The target is a thioredoxin-like fold domain-containing protein from Obtectomera, possibly just one domain of it.

Target sequence: MSLTIPFEPHDWLKNAMVYNKRFTNIPSKWIKENTDVLLLLFNTKGADKDGIVQKFYHIYECIKHANIPIEVIYVPLEETEDEMKASFEIQANWFTLMFDDSLVLELMYMYQITSVPHILVLKPDCTVISYHGIMDLEEYGKNAVITWLSTTACKKERKLNKEADMYGSNWNYLKIGTGDNKSIYRRRFALKS

The binder is an 87-residue minibinder with three helices.

Starting sequence: RRLSRRERREYRRKLKRKNLNLALDYFESYFERARERSSDSDEVRDDAIEQIYNLAEFFFDDPDDEDDREYRREFERQAREYIRRRR

Predicted starting complex, target first:
């Protein structure tokens, strides 16, 4: 039994095990230093029937094309690991927690998440910008995203650190398209038309 | 208290100016990292111009909003000037 009831929001990210599409561990220090807005996507197989995630994918592609420092962590609620991996494989090129990570339930209690799909919008210190990311997006579209950014963005010299290029799994890889650190100026990977 | 029409427009324009500064900050960060990582100045310049377009489409995309049209032009002007000033 978890001792997290009741469980208050705190800086859980510093000890979190977060993975990219290749299941490479992403150091939480990198995430905290290279992200202005962190989104937690709580979802399970079949829950996104209304196309809310599909609408967000369009906005997310714009974010990546513009190299805006927003990161997404999938918080998987599938019943089996195979279902989780199948779901994550078709998602955008962002991060995930592992299946059965105890942090999944801890986050639901910590932030009082009661239904899926759900988008929780956080600052890098894990404090809340919006408890209602999906509603924000439905009502305001990308203007919601701009508002989230303006709440947290200030003097961002840390975005220039060398390690951001090494992990290249999200907005940083747009600098390379398909390549390594030497081709960091490519933006065109996302368009195949 | 109800704001006048002029006061509401002043607040909206203040918000658009904030968005302009935010877009410029993201562009400048991108450009400086690009310059740091490539010796091909023409490639860097071409990619930077495309980045201006991508940021403008993100921040100022309502063609029916006069403030978006105005601040988009100003963003593009300032971003291109930033490119010219940096070798």
């Amino acid at each position: 039994m978890s001792l997290t009831i009741p469980f208050e929001p705190h800086d859980w990210l510093k000890n979190a095990m977060v993975y990219n599409k290749r299941f490479t561990n992403i150091p939480s220090k990198w995430i905290k230093e290279n992200t202005d807005v962190l989104l937690l996507l709580f979802n399970t197989k079949g829950a996104d029937k209304d196309g809310i995630v599909q609408k967000f994918y369009h906005i997310y592609e714009c974010i990546k094309h513009a190299n805006i420092p927003i990161e997404v962590i999938y918080v998987p609620l599938e019943e089996t690991e195979d279902e989780m991996k199948a779901s994550f494989e078709i998602q955008a090129n962002w991060f995930t927690l592992m299946f059965d990570d105890s942090l999944v339930l801890e986050l639901m209690y910590m932030y009082q998440i009661t239904s899926v799909p759900h988008i929780l919008v956080l600052k890098p210190d894990c404090t809340v910008i919006s408890y209602h990311g999906i509603m924000d997006l439905e009502e305001y579209g990308k203007n919601a995203v701009i508002t989230w950014l303006s709440t947290t963005a200030c003097k961002k010299e840390r975005k220039l650190n060398k390690e951001a290029d090494m992990y290249g799994s999200n907005w940083n890889y747009l600098k390379i398209g398909t390549g390594d650190n030497k081709s960091i100026y490519r933006r065109r990977f996302a368009l195949k038309s | 208290r109800r704001l006048s029409r002029r006061e509401r427009r002043e607040y909206r324009r203040k918000l658009k100016r904030k968005n302009l500064n935010l877009a410029l900050d993201y562009f400048e960060s991108y450009f400086e990292r690009a310059r740091e990582r490539s010796s091909d100045s023409d490639e860097v310049r071409d990619d930077a111009i495309e980045q201006i377009y991508n940021l403008a489409e993100f921040f100022f995309d309502d063609p029916d909003d006069e403030d978006d049209r105005e601040y988009r032009r100003e963003f593009e002007r300032q971003a291109r000037e930033y490119i010219r000033r940096r070798r």

The site centers on a hydrophobic patch formed by the target's Cys62, Ile63, Ile68, Val145 and Ile146, with Lys142 at its rim and polar loops nearby. The binder's second helix covers this patch, while its first reaches toward the target's Asp36 and Asp165. All structures and binding effects here come from computation, not measurement.

## Trial 1: positions 36 and 58

The binder receives glutamine in place of Glu36, which has no steady target contact, and arginine in place of Phe58, which sits in the hydrophobic patch. At first pass, the pair seems to hurt predicted binding severely. No reliable pose emerges, so new contacts cannot be read. Burying a charge among nonpolar side chains is the likely problem.

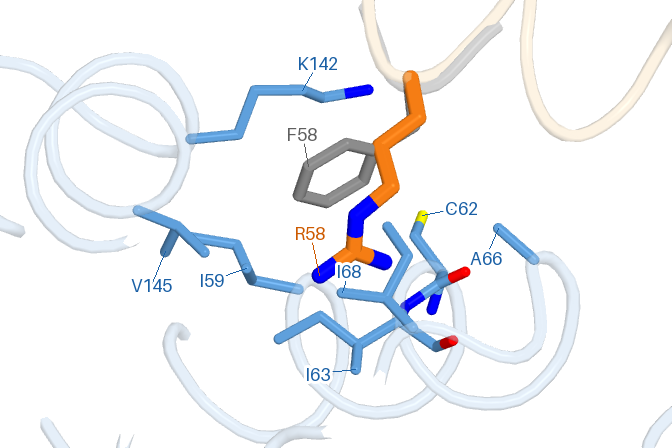
Arginine in place of Phe58, overlaid on the earlier pose near the target's Ile63, Ile68 and Val145, with the old side chain gray, the new orange and target residues blue. Each close-up shows one of several predicted models, with close polar atoms joined by dashes; some don't hold up in repeat predictions, and the text doesn't count them.

## Trial 2: positions 30 and 47

Phenylalanine goes in place of both Tyr30, which rests on the target's Asn67, and Asp47, which rests on its Tyr185. The variant shows improved predicted binding and becomes the current lead. In a shifted pose, Phe30 adds the target's Tyr173 and Ile176, Phe47 meets its Lys175 and Ile176, and the binder's Glu43 hydrogen-bonds to the target's Gly177 backbone. Together the rings probably create a second hydrophobic anchor.

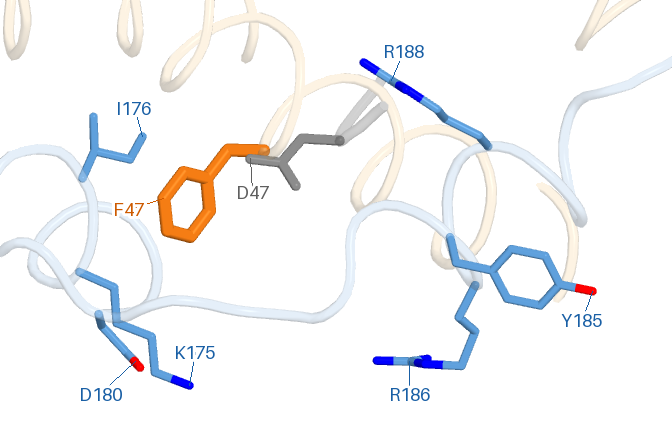
Phenylalanine in place of Asp47, near the target's Lys175, Ile176 and Tyr185.

## Trial 3: positions 22 and 45

This trial puts arginine in place of Leu22, which packs against the target's Leu149 and Cys154, and glutamine in place of Arg45, which has no lasting contact. The variant is predicted to be affinity-lowering. The binder docks differently, with Arg22 on the target's Ser150 and Gln45 still unengaged. Losing leucine's nonpolar fit is the likelier cause.

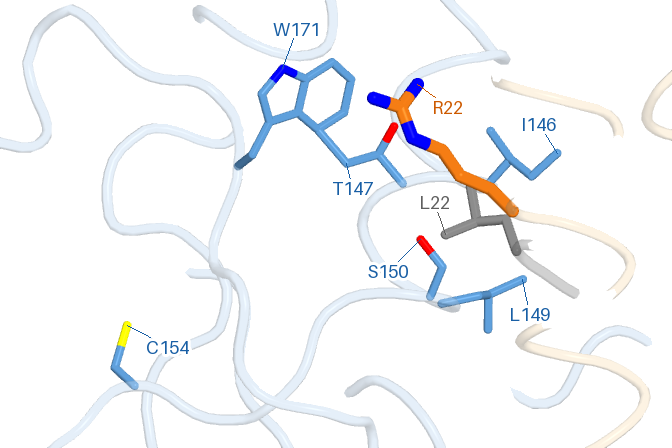
Arginine in place of Leu22, near the target's Leu149, Ser150 and Cys154.

## Trial 4: positions 37 and 47

Tyrosine goes in place of Arg37, which salt-bridges the target's Asp165 and touches Ile176, and leucine in place of Phe47, which lies on the target's Lys175 and Ile176. In the model, the binder appears to roughly match the current lead, which is kept. The pose shifts, Tyr37 only grazes the target's Lys182, and Leu47 finds no steady partner. The contacts do not explain why these losses cost so little.

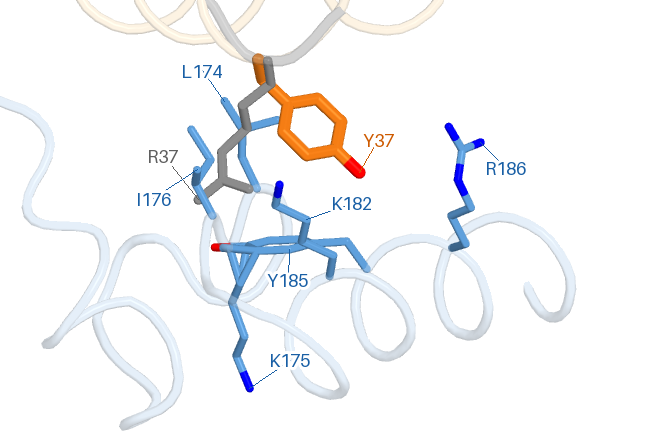
Tyrosine in place of Arg37, with the old binder overlaid on the new pose near the target's Ile176 and Lys182.

## Trial 5: positions 29 and 43

The substitutions are asparagine in place of Ser29, which brushes the target's Arg158, and serine in place of Glu43, which hydrogen-bonds to the target's Gly177 backbone. The computed call on binding is unfavorable. The pose shifts and Asn29 rests on Arg158, but Ser43 loses contact, perhaps because it is too short to reach the loop.

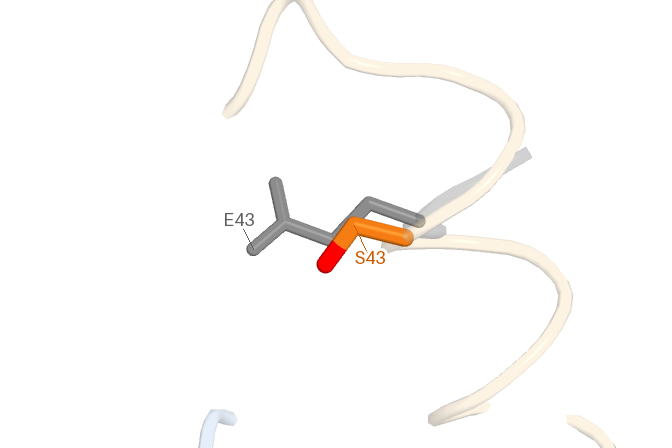
Serine in place of Glu43, with the old binder overlaid on the new pose and no target residue close enough to draw.

## Trial 6: positions 22 and 37

Proline goes in place of Leu22, which contacts the target's Leu149 and Cys154, and serine in place of Arg37, the partner of the target's Asp165. The pair seems to hurt modelled binding badly. Pro22 skims the target's Ile146 and Ser150, Ser37 meets its Leu160, and the shifted binder loses hydrogen bonds to the target's His65 and Gly177. Since Arg37 was replaceable in trial 4, suspicion falls on proline, which can distort a helix.

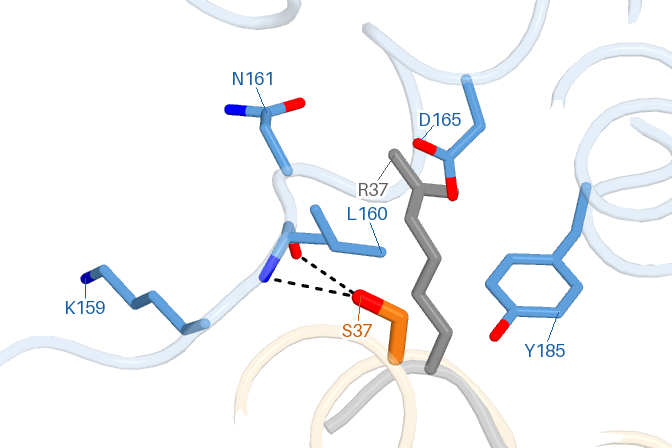
Serine in place of Arg37, with the old binder overlaid on the new pose near the target's Leu160 and Asp165.

## Trial 7: positions 43 and 80

Here the binder has aspartate in place of Glu43, which bonds to the target's Gly177, and histidine in place of Arg80, an unengaged third-helix residue. The variant shows reduced predicted binding. The pose shifts, His80 stays unengaged, and Asp43 touches the target's Ile176 without the hydrogen bond. The charge is preserved, so shorter reach may be the issue.

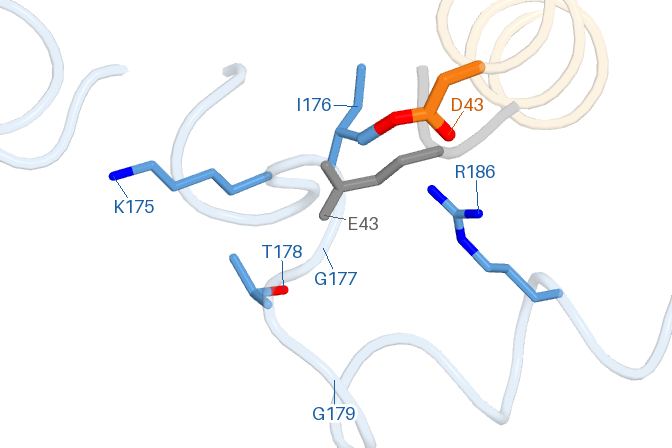
Aspartate in place of Glu43, near the target's Ile176 and Gly177.

## Trial 8: positions 25 and 51

Methionine goes in place of Asp25, which has no steady contact, and asparagine in place of Gln51, which hydrogen-bonds to the target's Asn67 and Ala66 backbone. The variant is predicted to be affinity-enhancing and becomes the current lead. Met25 packs against the target's Cys154 and Lys155, while Asn51 retains only the Ala66 bond. Methionine's flexible, nonpolar chain plausibly supplies the gain, though neither substitution is tested alone.

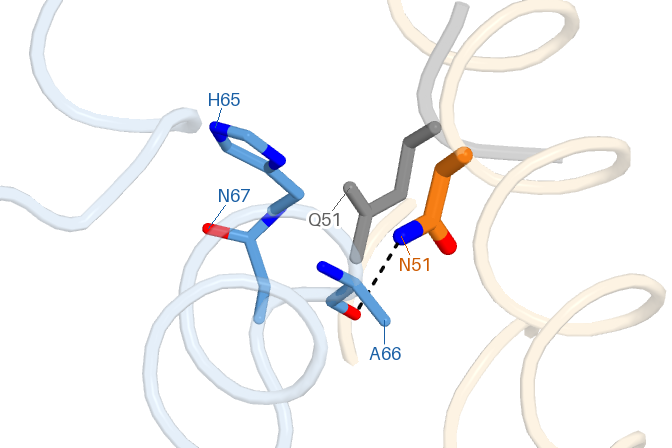
Asparagine in place of Gln51, near the target's His65, Ala66 and Asn67.

## Trial 9: positions 26 and 50

Lysine goes in place of Tyr26, which hydrogen-bonds to the target's Asp36 and lies against Pro69 and Leu149. Arginine goes in place of Glu50, which grazes the target around Ile184 and Tyr185. The modelled binder falls far short of the current lead. In a different pose, Lys26 salt-bridges Asp36 and keeps Leu149 but loses Pro69, and Arg50 has no steady partner. An exposed salt bridge may be poor compensation for a ring that both packs and hydrogen-bonds.

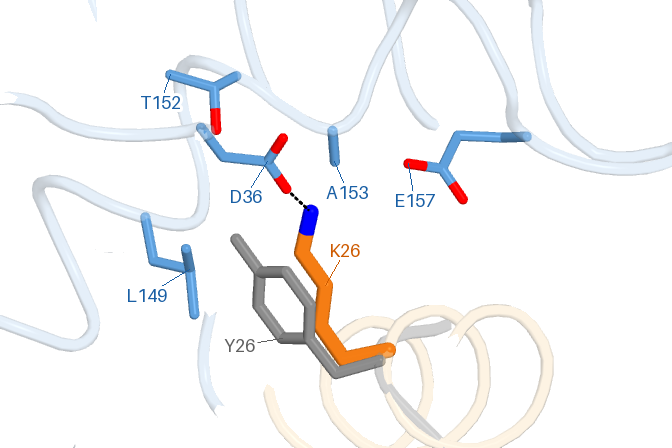
Lysine in place of Tyr26, with the old binder overlaid on the new pose near the target's Asp36 and Leu149.

## Trial 10: positions 29 and 61

Glutamate goes in place of both Ser29, in light contact with the target's Arg158, and Asp61, salt-bridged to its Lys142. The computed call is favorable, making this the current lead. Glu61 preserves its bridge and Glu29 forms a new one with Arg158. That added pairing probably helps, and may offset the like charge of the binder's Arg33, now close to Arg158.

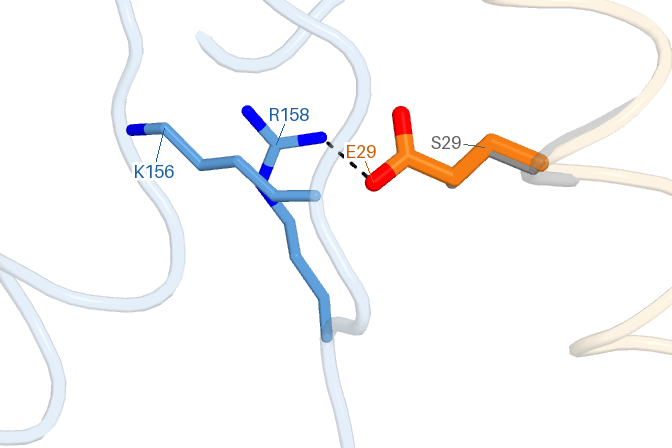
Glutamate in place of Ser29, near the target's Lys156 and Arg158.

## Trial 11: positions 47 and 59

This trial puts tyrosine in place of Phe47, on the target's Lys175 and Ile176, and leucine in place of Phe59, on its Ile146. The pair seems to hurt predicted binding. Both keep their partners, and Tyr47 adds the target's Ile184, but the binder's Phe30 and Phe58 lose the target's Ile176 and Ile146, respectively. Even conservative substitutions may loosen their neighbors' packing.

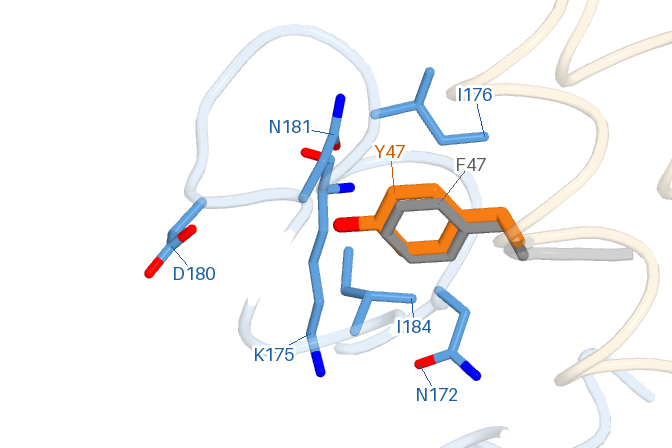
Tyrosine in place of Phe47, near the target's Lys175, Ile176 and Ile184.

## Trial 12: positions 33 and 36

Lysine goes in place of Arg33, which hydrogen-bonds to the target's Asn34 and Tyr173 and lies against Arg158, and alanine in place of the unengaged Glu36. The variant shows essentially unchanged predicted binding, and the current lead stays. Neither new residue holds a steady contact. Arginine's hydrogen bonds may be worth little once repulsion from Arg158 is counted.

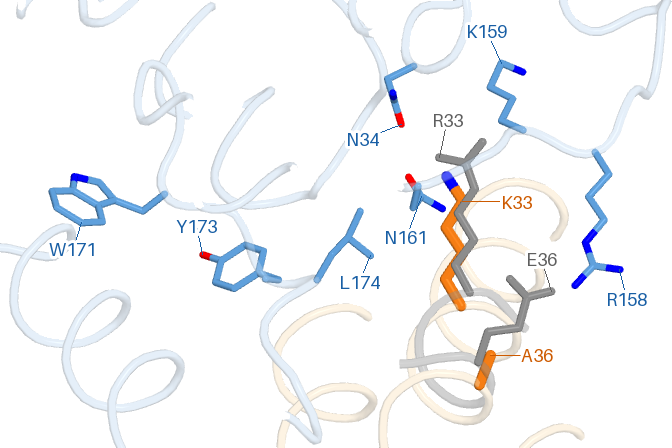
Lysine in place of Arg33 and alanine in place of Glu36, near the target's Asn34, Arg158 and Tyr173.

## Trial 13: positions 33 and 78

Lysine in place of Arg33, removing the same arginine contacts, now comes with arginine in place of Gln78, an unengaged third-helix residue. The variant is predicted to be affinity-preserving and is not carried forward. Lys33 hydrogen-bonds to the target's Arg158 backbone, and Arg78 finds no partner. Again, Arg33's particular contacts look dispensable.

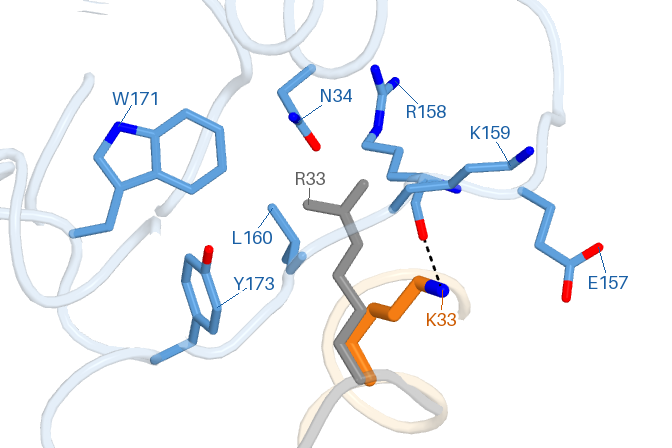
Lysine in place of Arg33, near the target's Asn34, Arg158 and Tyr173.

## Trial 14: positions 19 and 43

Tyrosine goes in place of Asn19, which brushes the target's Ile146, and arginine in place of Glu43, which engages its Ile176 and Gly177. The modelled binder appears level with the current lead, which remains. Tyr19 packs against Ile146 and hydrogen-bonds to the target's Asn143, while Arg43 only skims its Thr178 and Tyr185. A gain at one position may cancel a loss at the other.

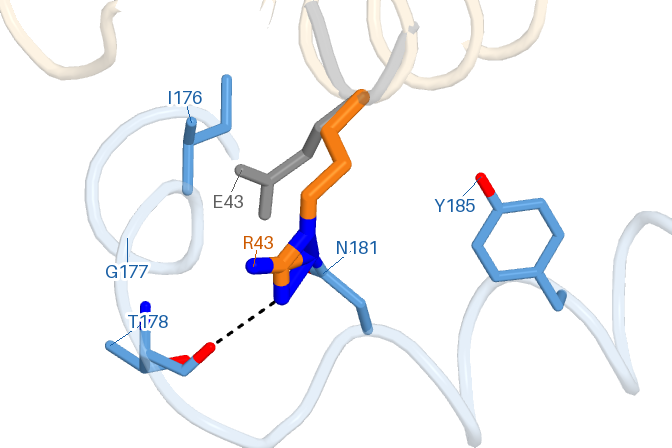
Arginine in place of Glu43, near the target's Gly177, Thr178 and Tyr185.

## Trial 15: positions 29 and 57

The substitutions are methionine in place of Glu29, salt-bridged to the target's Arg158, and proline in place of Glu57, which grazes its Lys142. The computed call is strongly unfavorable. Met29 touches Arg158 without the charge pairing, and Pro57 still grazes Lys142. The lost bridge may contribute, and proline could also strain the helix right beside the binder's Phe58.

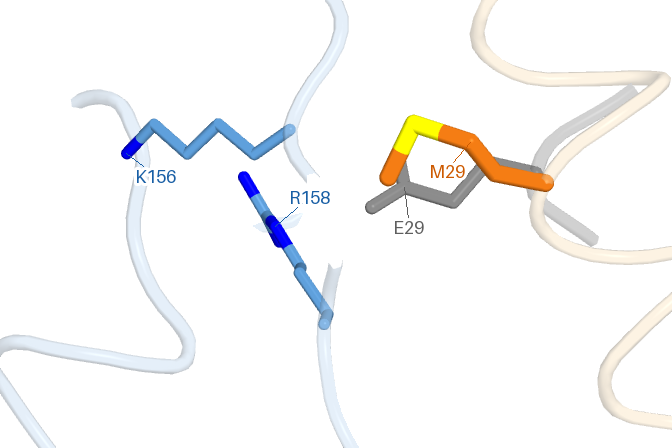
Methionine in place of Glu29, near the target's Lys156 and Arg158.

## Trial 16: positions 30 and 50

Glutamine goes in place of Phe30, which contacts the target's Asn67, Tyr173 and Ile176, and alanine in place of Glu50, now resting on its Arg187. The pair seems to hurt predicted binding. Gln30 hydrogen-bonds to the target's Ala66 and Asn67 backbone but leaves Tyr173 and Ile176, while Ala50 meets the target's Phe189. The new bonds probably do not repay the lost aromatic packing.

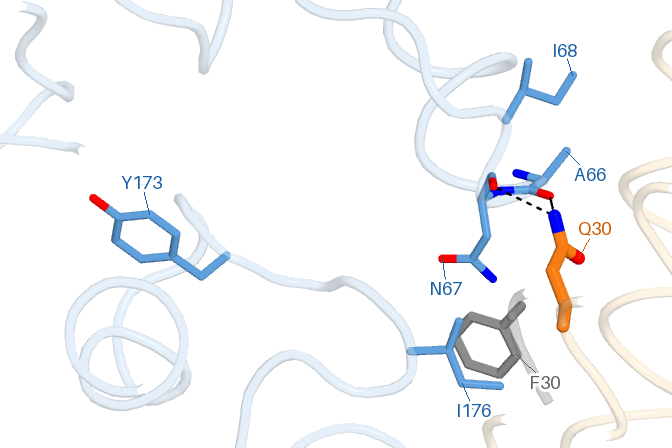
Glutamine in place of Phe30, near the target's Ala66, Asn67, Tyr173 and Ile176.

## Trial 17: positions 37 and 58

Leucine goes in place of Arg37, which salt-bridges the target's Asp165 and hydrogen-bonds to its Leu174 and Ile176 backbone. Tyrosine goes in place of Phe58, in the hydrophobic patch. The variant shows greatly reduced predicted binding. Leu37 makes only packing contacts, with the target's Leu160 and Ile176, while Tyr58 keeps the patch and bonds to the target's Lys142 backbone. Burying a hydroxyl, losing arginine's polar network, or both could be responsible.

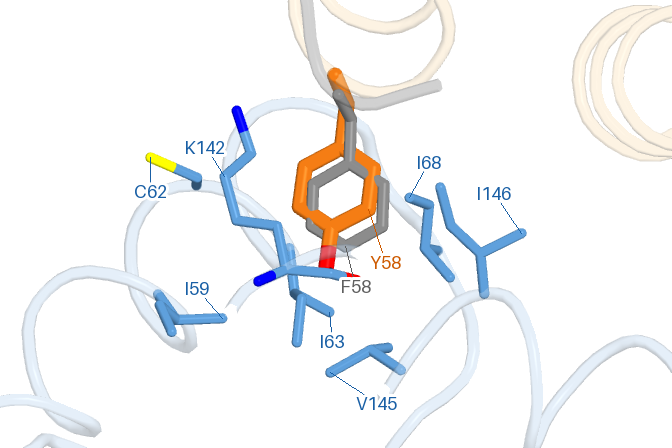
Tyrosine in place of Phe58, near the target's Ile63, Lys142 and Val145.

## What the target wants

The best design overall comes from trial 10 and is predicted to bind far better than the start, with a confidently modelled interface. It carries Met25, Glu29, Phe30, Phe47, Asn51 and Glu61.

Final sequence: RRLSRRERREYRRKLKRKNLNLALMYFEEFFERARERSSDSDEVRDFAIENIYNLAEFFFEDPDDEDDREYRREFERQAREYIRRRR

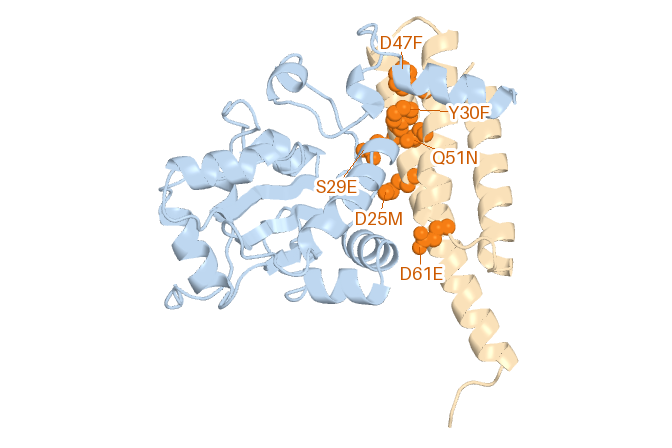
The final complex, with the target pale blue, the binder pale orange and side chains that differ from the start as orange spheres.

The predictions favor a nonpolar core, although paired substitutions leave each residue's share uncertain. The binder's Phe58 fills the hydrophobic patch, flanked by Leu55 and Phe59. Its Phe30 and Phe47 gather around the target's Ile176, and its Leu22 and Met25 cover the target's Leu149 and Cys154. Binder position 26 suits tyrosine, which combines packing with a hydrogen bond to the target's Asp36.

At the rim, the predictions favor complementary side chains with enough reach: the binder's Glu29, Glu61, Glu43 and Arg37 meet the target's Arg158, Lys142, Gly177 backbone and Asp165, respectively. Binder position 33 accepts lysine, and positions 37, 43 and 47 each tolerate a replacement in one pairing.

The models argue against charged or polar replacements at binder positions 22, 30 and 58, lysine at 26, shorter side chains at 43, and proline within the contacting helices.